# Mutating a minibinder against a gamma carbonic anhydrase family protein

The target is a gamma carbonic anhydrase family protein from a Candidatus Helarchaeota archaeon.

Target sequence: MFGRFASYQPKIAPSAFIAPNSVIVGNVTIGENCVIWFGVVIRGAENEIIIGEQTIIEDNCVIHGTNPIRIGNNVIIGHNSVIHSCRIEDEVLIGPNVCIYDGAEIEKGAMIGINSVIQPKQKIESEKFYQGNPIAKKIKKVKVDLERNRRYIEKNIVQAREFKKKFVKI

Starting binder: GKAEREAAIAKTLRALIKQAKKTAVLKEKAPGSPELQKQYKASVKFLYRGYAEAWQKVPGTTQEEVEELFVQLFLAIMDAV

Predicted structure:
């Protein structure tokens, strides 16, 4: 479902996949080859939400806030995660069931482990792994496997295209 | 000792990574099979529990290999779920 808020309406690239039951409202921009899975809510009334290219947002994620949201290219956001008024740079990998609070900055290539909570204004360093609720420890040496991430994204794009062809509402 | 405990944690992490890789294969085979769906769901539950339990021990280790294995487990679970 797509909705306008006043003069603001979603701008979605033609190659992006948006699942039928996802809700995208207001000042939202979504780049090429993104995959927005089922039950996702992106609510950008007048506040700008920008999502880059080849970014995967998995089922039941919520993207909302009272301040601008930036999500970069080649980002993976795992199931049931909440992205609230924050900035997520390119190639970040976020596990399932993560909460990210206002003013947080997630630097390029960082990884956030399953069930983690990123506190307000917390800065998550580039190419490191963080885990915990609240985040208690980082793992200093993360070998970013860009090829693995690209394969994951491509598999999602292929799956989204296949789903579009085969899905029948009953 | 500490060395023995860290070796045991590493062994557990390697076993979990192996199970996560099997679970990713099972994910692809399960559609259309109630039996395989049941096996897949049980494996995912086992992996989430193992991940959480392992994390209770990883912050207390000093070996870089253990930390690296935990990240590998995280990535393998991402592929499986």
């Amino acid at each position: 479902m797509f909705g306008r808020f006043a003069s603001y309406q979603p701008k979605i690239a033609p190659s992006a996949f948006i699942a039928p039951n996802s809700v995208i409202v207001g000042n939202v921009t979504i780049g090429e080859n993104c995959v927005i899975w089922f039950g996702v809510v992106i609510r950008g009334a007048e506040n700008e939400i920008i999502i880059g290219e080849q970014t995967i947002i998995e089922d039941n994620c919520v993207i909302h806030g009272t301040n601008p949201i930036r999500i970069g290219n080649n980002v993976i956001i795992g199931h049931n995660s909440v992205i609230h008024s924050c900035r997520i740079e390119d190639e970040v990998l976020i596990g399932p069931n993560v909460c990210i609070y206002d003013g947080a900055e997630i630097e390029k290539g960082a990884m956030i482990g399953i069930n983690s909570v990123i506190q307000p204004k917390q800065k998550i360093e580039s190419e490191k792994f963080y885990q915990g609720n609240p985040i208690a420890k980082k793992i200093k040496k993360v070998k970013v496997d860009l090829e693995r991430n690209r394969r994951y994204i491509e598999k999602n794009i292929v799956q989204a295209r296949e789903f579009k062809k085969k899905f029948v509402k009953i | 000792g500490k060395a023995e405990r860290e070796a045991a944690i590493a062994k557990t992490l390697r076993a979990l990574i192996k199970q996560a890789k099997k679970t990713a294969v099972l994910k692809e085979k399960a559609p259309g099979s109630p039996e395989l769906q049941k096996q897949y769901k049980a494996s995912v539950k086992f992996l989430y529990r193992g991940y959480a339990e392992a994390w209770q021990k990883v912050p207390g280790t000093t070996q870089e290999e253990v930390e690296e294995l935990f990240v590998q487990l995280f990535l393998a679970i991402m592929d499986a779920v």

Every structure and binding outcome here is a computer prediction, not a measurement.

## E to L at position 68, I to V at position 77

What do these helix 3 mutations do? Together they are predicted to be neutral, so the starting design remains the current lead. Binder L68 only grazes target K141, while V77 rests on target I114 as isoleucine did.

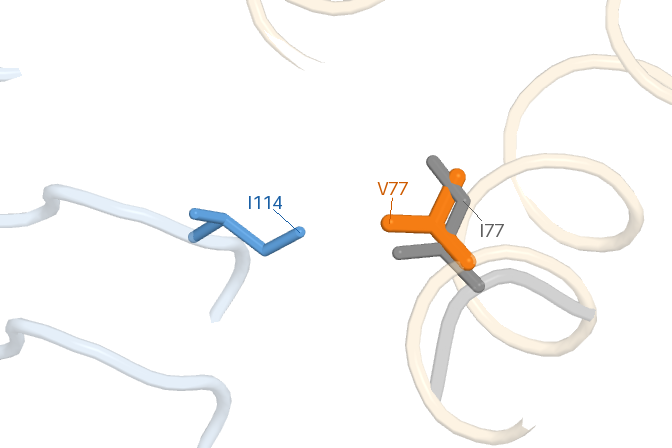
Position 77, I to V, beside I114, with the old side chain gray, the new orange and target residues blue. Here and below, any dashes link polar atoms that lie close in one sampled model; some don't hold up in repeat predictions, and the text doesn't count them.

## F to L at position 74, V to I at position 81

Can leucine replace a ring in helix 3 while the tail grows? The result is a large predicted loss. Binder F74 covers target L93, G95, M111 through I114, and F129; leucine retains only L93 and I114. Binder I81 picks up target H79 and P96, apparently too little to compensate.

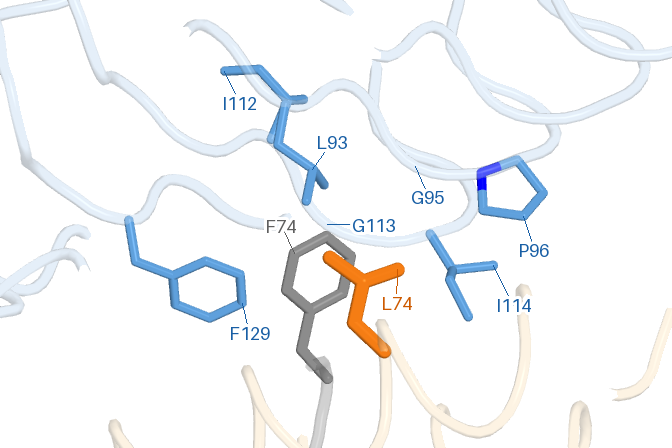
Position 74, F to L, with target L93, I114 and F129.

## F to M at position 74, D to M at position 79

How do methionines fare here? This mutant is predicted to bind far more weakly. Binder M74 misses target G95, M111 and I112, and M79 trades a salt bridge with target R148 for packing against Y152 and K155. Both replacements of F74 suggest its broad ring matters, though neither comes alone.

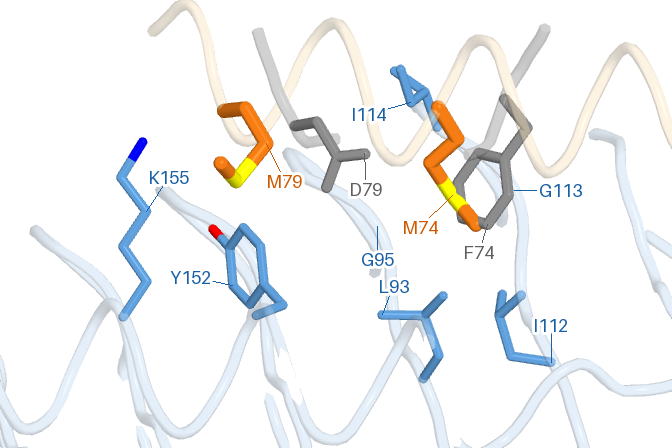
Methionines at 74 and 79, with target L93, I114, Y152 and K155.

## E to D at position 64, L to I at position 75

Do these conservative helix 3 swaps register? The score is essentially unchanged. Binder position 64 has no lasting contact either way, and I75 lies against target R148 as leucine did.

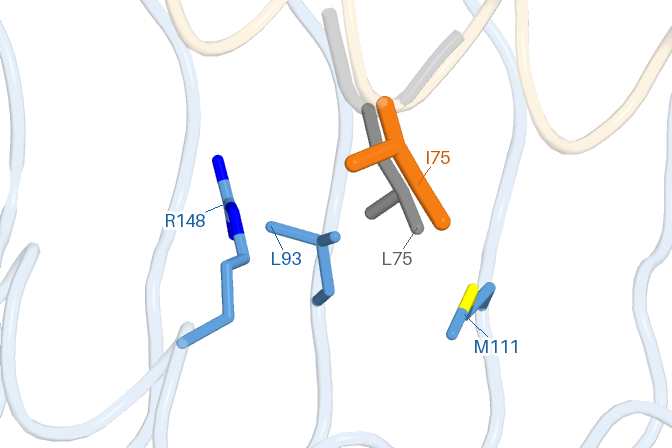
Position 75, L to I, with target L93, M111 and R148.

## E to A at position 28, F to V at position 70

What about smaller side chains in helices 1 and 3? They are predicted to be deleterious. Binder A28 gives up the salt bridge to target K155, and V70 keeps target F129 but loses Q131. Either could be responsible.

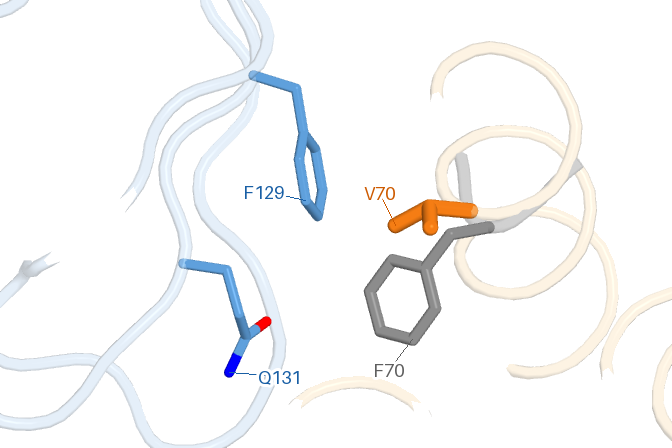
Position 70, F to V, with target F129 and Q131.

## F to T at position 70, V to S at position 81

Does the binder accept hydroxyls here? The mutant is inferior by the score. Binder T70 leaves target F129 and Q131 for I139, while position 81 still just brushes target H79. A small polar residue probably covers F129 poorly.

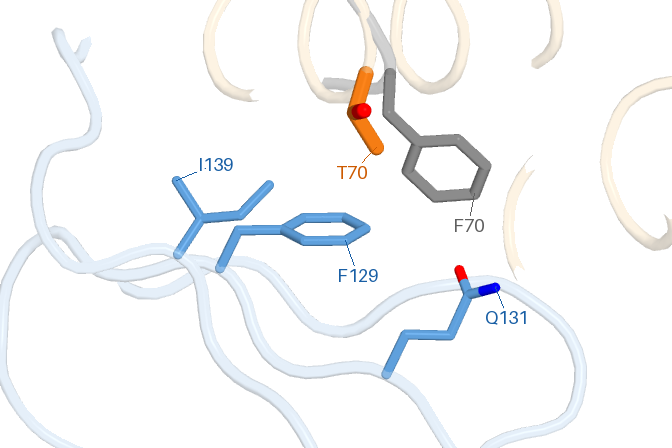
Position 70, F to T, with target F129, Q131 and I139.

## G to K at position 60, T to D at position 62

What do charges at the end of helix 2 and in the following loop bring? A predicted gain, making this mutant the current lead. Neither residue contacts the target consistently, although binder V71 now reaches target K140. The contacts leave the gain largely unexplained.

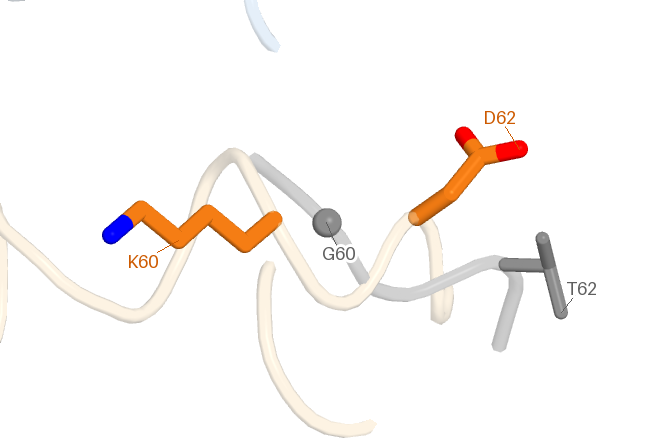
Position 60, G to K, and position 62, T to D, with no target residue close enough to draw.

## S to N at position 43, P to K at position 59

How does helix 2 take these mutations? The mutant is predicted to bind more tightly and becomes the current lead. Binder N43 makes no lasting contact, and K59 only skims target K137.

The neighbors rearrange, however. Binder W55 shifts from target I139 to A136 and K137, while T61 forms a backbone hydrogen bond and D62 a salt bridge with K137. Binder E67 and E68 release target K140. Removing proline may let the loop settle, but that mutation is not tested alone.

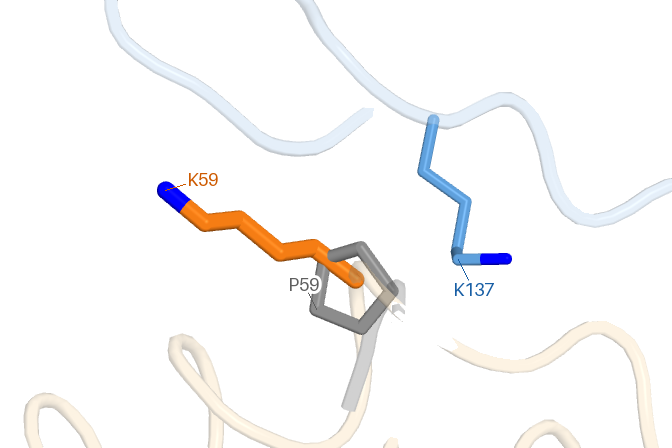
Position 59, P to K, near target K137.

## R to E at position 5, Q to E at position 56

Does negative charge in helices 1 and 2 matter? It is predicted to be neutral here. Neither binder position engages the target before or after.

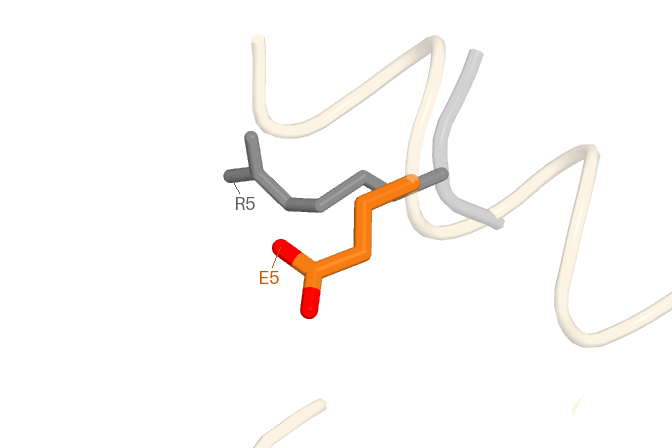
Position 5, R to E, with no target residue close enough to draw.

## Y to H at position 40, D to T at position 62

What if helix 2 gains histidine and the loop regains threonine? The predicted loss is large, and the model cannot place the binder reliably. Threonine cannot reproduce binder D62's salt bridge to target K137, yet the starting design managed with T62. Binder Y40 had no lasting target contact but might support the fold.

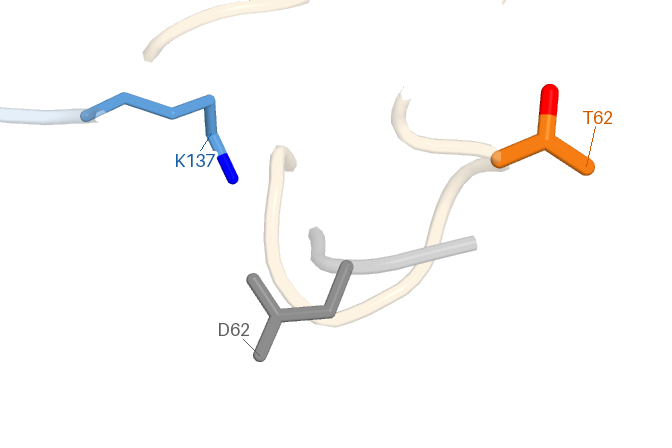
Position 62, D to T, near target K137, with the mutant overlaid on the earlier pose.

## P to E at position 34, A to K at position 76

How do these charges in helices 2 and 3 fare? The mutant is far inferior by the score, with no trustworthy binding arrangement. Neither original binder residue contacted the target steadily, so disturbed helix packing is only a guess.

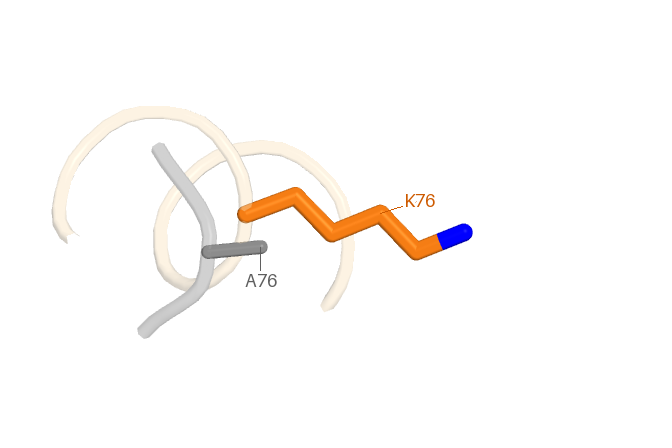
Position 76, A to K, with no target residue close enough to draw.

## Q to E at position 56, Q to E at position 72

Can these glutamines in helices 2 and 3 turn acidic? The prediction barely moves. Both binder positions remain without a lasting target partner.

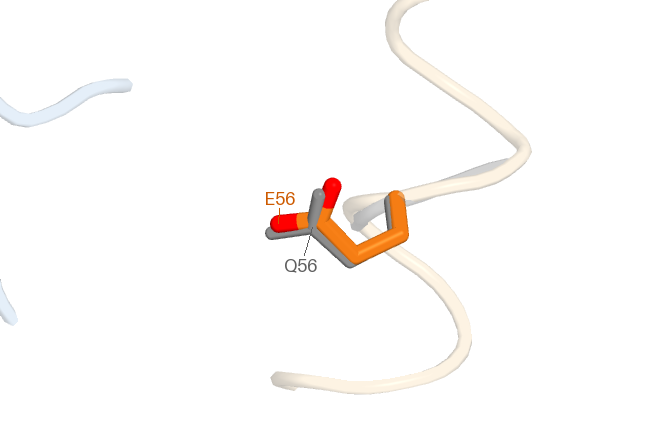
Position 56, Q to E, with no target residue close enough to draw.

## Y to L at position 48, V to Q at position 71

What follows from shrinking a helix 2 residue and lengthening one in helix 3? The pair is predicted to be neutral. Binder L48 loses most of tyrosine's contact with target I114. Binder Q71 keeps target F129 and V142, exchanges I139 for M111, and hydrogen bonds to the K143 backbone. The effects may cancel.

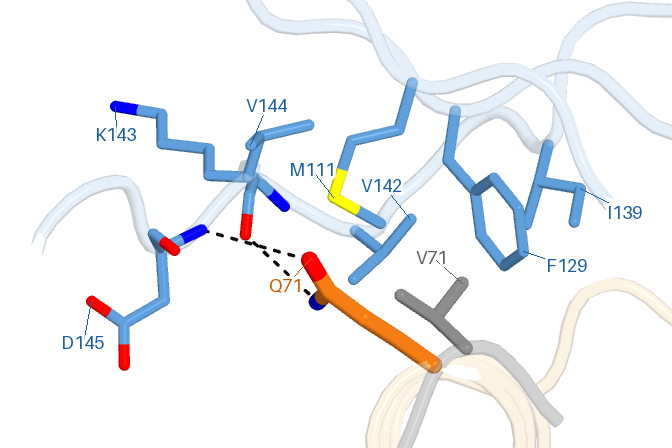
Position 71, V to Q, with target M111, F129, V142 and K143.

## K to D at position 59, V to Y at position 71

How about a charge reversal in helix 2 and a ring in helix 3? This mutant is predicted to bind more weakly. Binder Y71 packs much as glutamine did and hydrogen bonds to the backbone of target D145. Binder D59 still only skims target K137, while W55 loses A136. These contacts offer no clear cause.

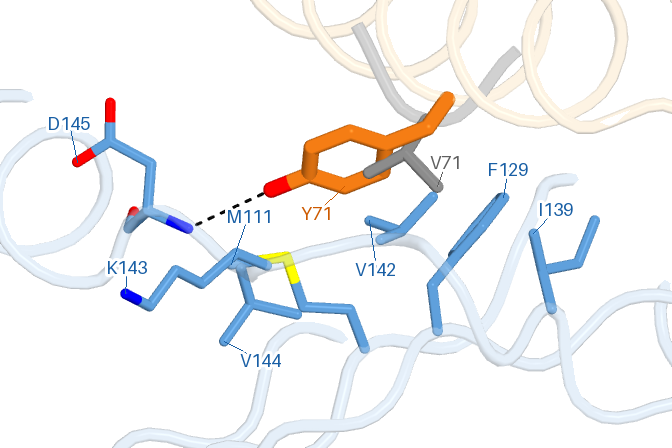
Position 71, V to Y, with target M111, F129, V142 and D145.

## Y to L at position 51, M to Y at position 78

What happens when helix 2 loses a tyrosine and helix 3 gains one? The outcome is a predicted loss. Binder L51 cannot make tyrosine's hydrogen bonds to target Q131 and the I114 backbone, and hardly reaches I114. Binder Y78 leaves target G95 and P96, packs against I76, L93 and Y152, and hydrogen bonds to E58 and the G78 and I94 backbones. Meanwhile binder F74 loses target M111 and I112, so the new contacts may come at the central patch's expense.

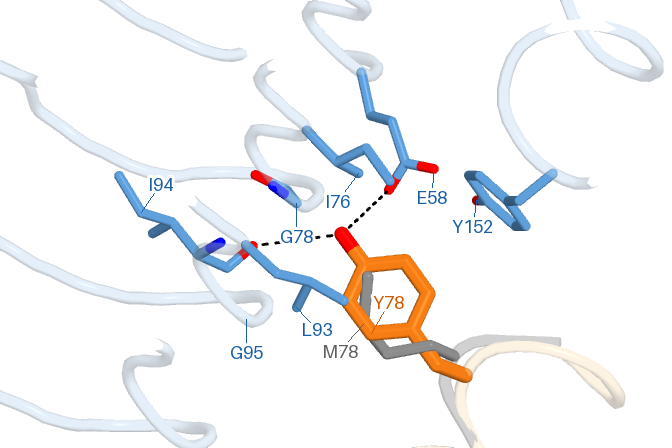
Position 78, M to Y, with target E58, I76, L93 and Y152.

## E to Y at position 28, L to A at position 75

Can helix 1 take a ring while helix 3 is trimmed? The combination is predicted to be deleterious. Binder A75 still contacts target R148, adding a backbone hydrogen bond, but Y28 only grazes target K155. Both replacements of E28 break that salt bridge, a plausible shared cause.

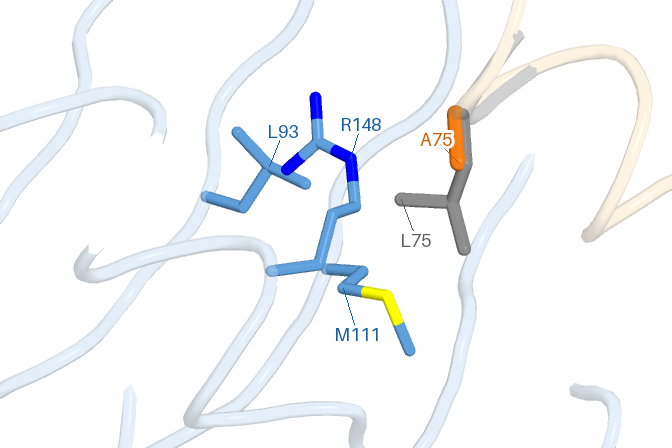
Position 75, L to A, with target L93, M111 and R148.

## E to D at position 67, F to L at position 70

Does helix 3 tolerate these smaller residues? The score stays about level. Binder D67 keeps the salt bridge to target K137, though D62 loses its own. Binder L70 holds target F129 but loses Q131, and binder Y51's bond to the I114 backbone disappears. Valine and threonine at 70 show those last two losses too, so leucine's greater nonpolar bulk may be what counts.

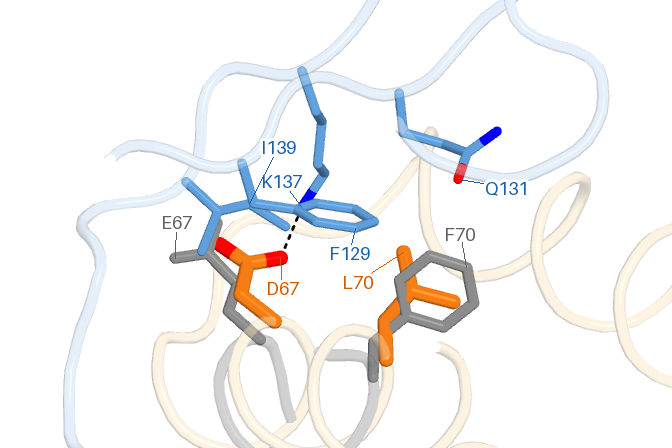
Position 67, E to D, and position 70, F to L, with target F129, Q131, K137 and I139.

## Y to E at position 51, I to K at position 77

What do charges do at these sites in helices 2 and 3? The mutant is predicted to bind far more weakly, and its placement becomes unreliable. Both original binder residues lay against target I114, where burying charge is probably costly.

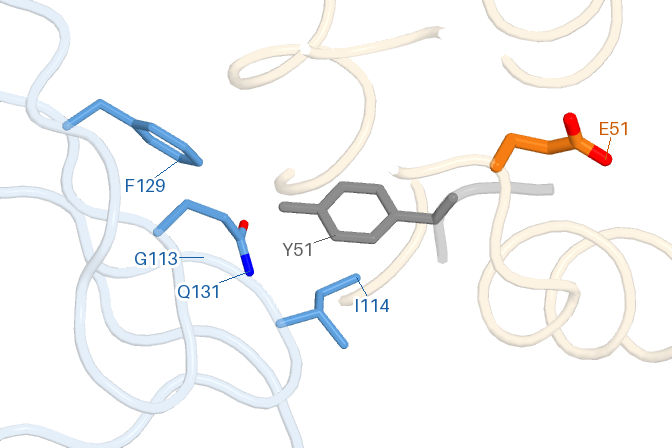
Position 51, Y to E, near target I114 and Q131, with the mutant overlaid on the earlier pose.

## The resulting design

The best design carries S to N at position 43, P to K at position 59, G to K at position 60 and T to D at position 62. It is superior to the start by the score, with a confidently modelled interface.

Final sequence: GKAEREAAIAKTLRALIKQAKKTAVLKEKAPGSPELQKQYKANVKFLYRGYAEAWQKVKKTDQEEVEELFVQLFLAIMDAV

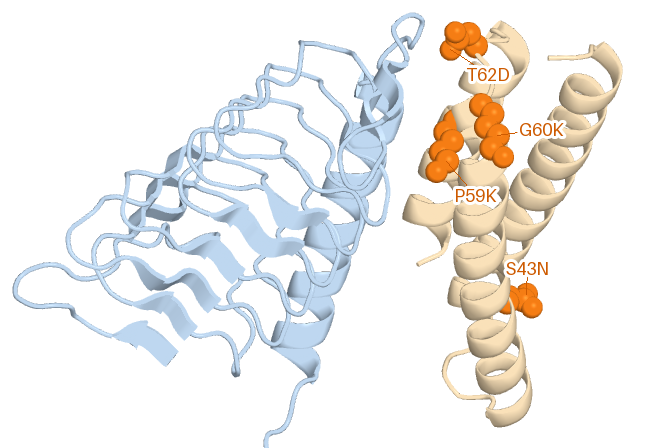
The final complex, with the target pale blue, the binder pale orange and mutated side chains as orange spheres.

## What this target wants

Mutations come in pairs, so individual preferences are inferred. The predictions favor a nonpolar center: binder F74 across target L93, G95, M111 through I114, and F129, with M78 on G95 and P96. Around target I114, they favor Y51, which also hydrogen bonds to Q131, and isoleucine or valine at 77. Position 70 suits phenylalanine or leucine against target F129, and position 75 suits leucine or isoleucine against R148.

At the rim, they favor acids facing basic target residues: binder E28 with K155, D79 with R148, E64 with K141, and D62 and E67 with K137, where W55 also packs.

They disfavor replacing F74 or Y51, small residues at 70, and charge beside target I114. Even positions without target contacts deserve care, as the paired mutations at 34 and 76 suggest.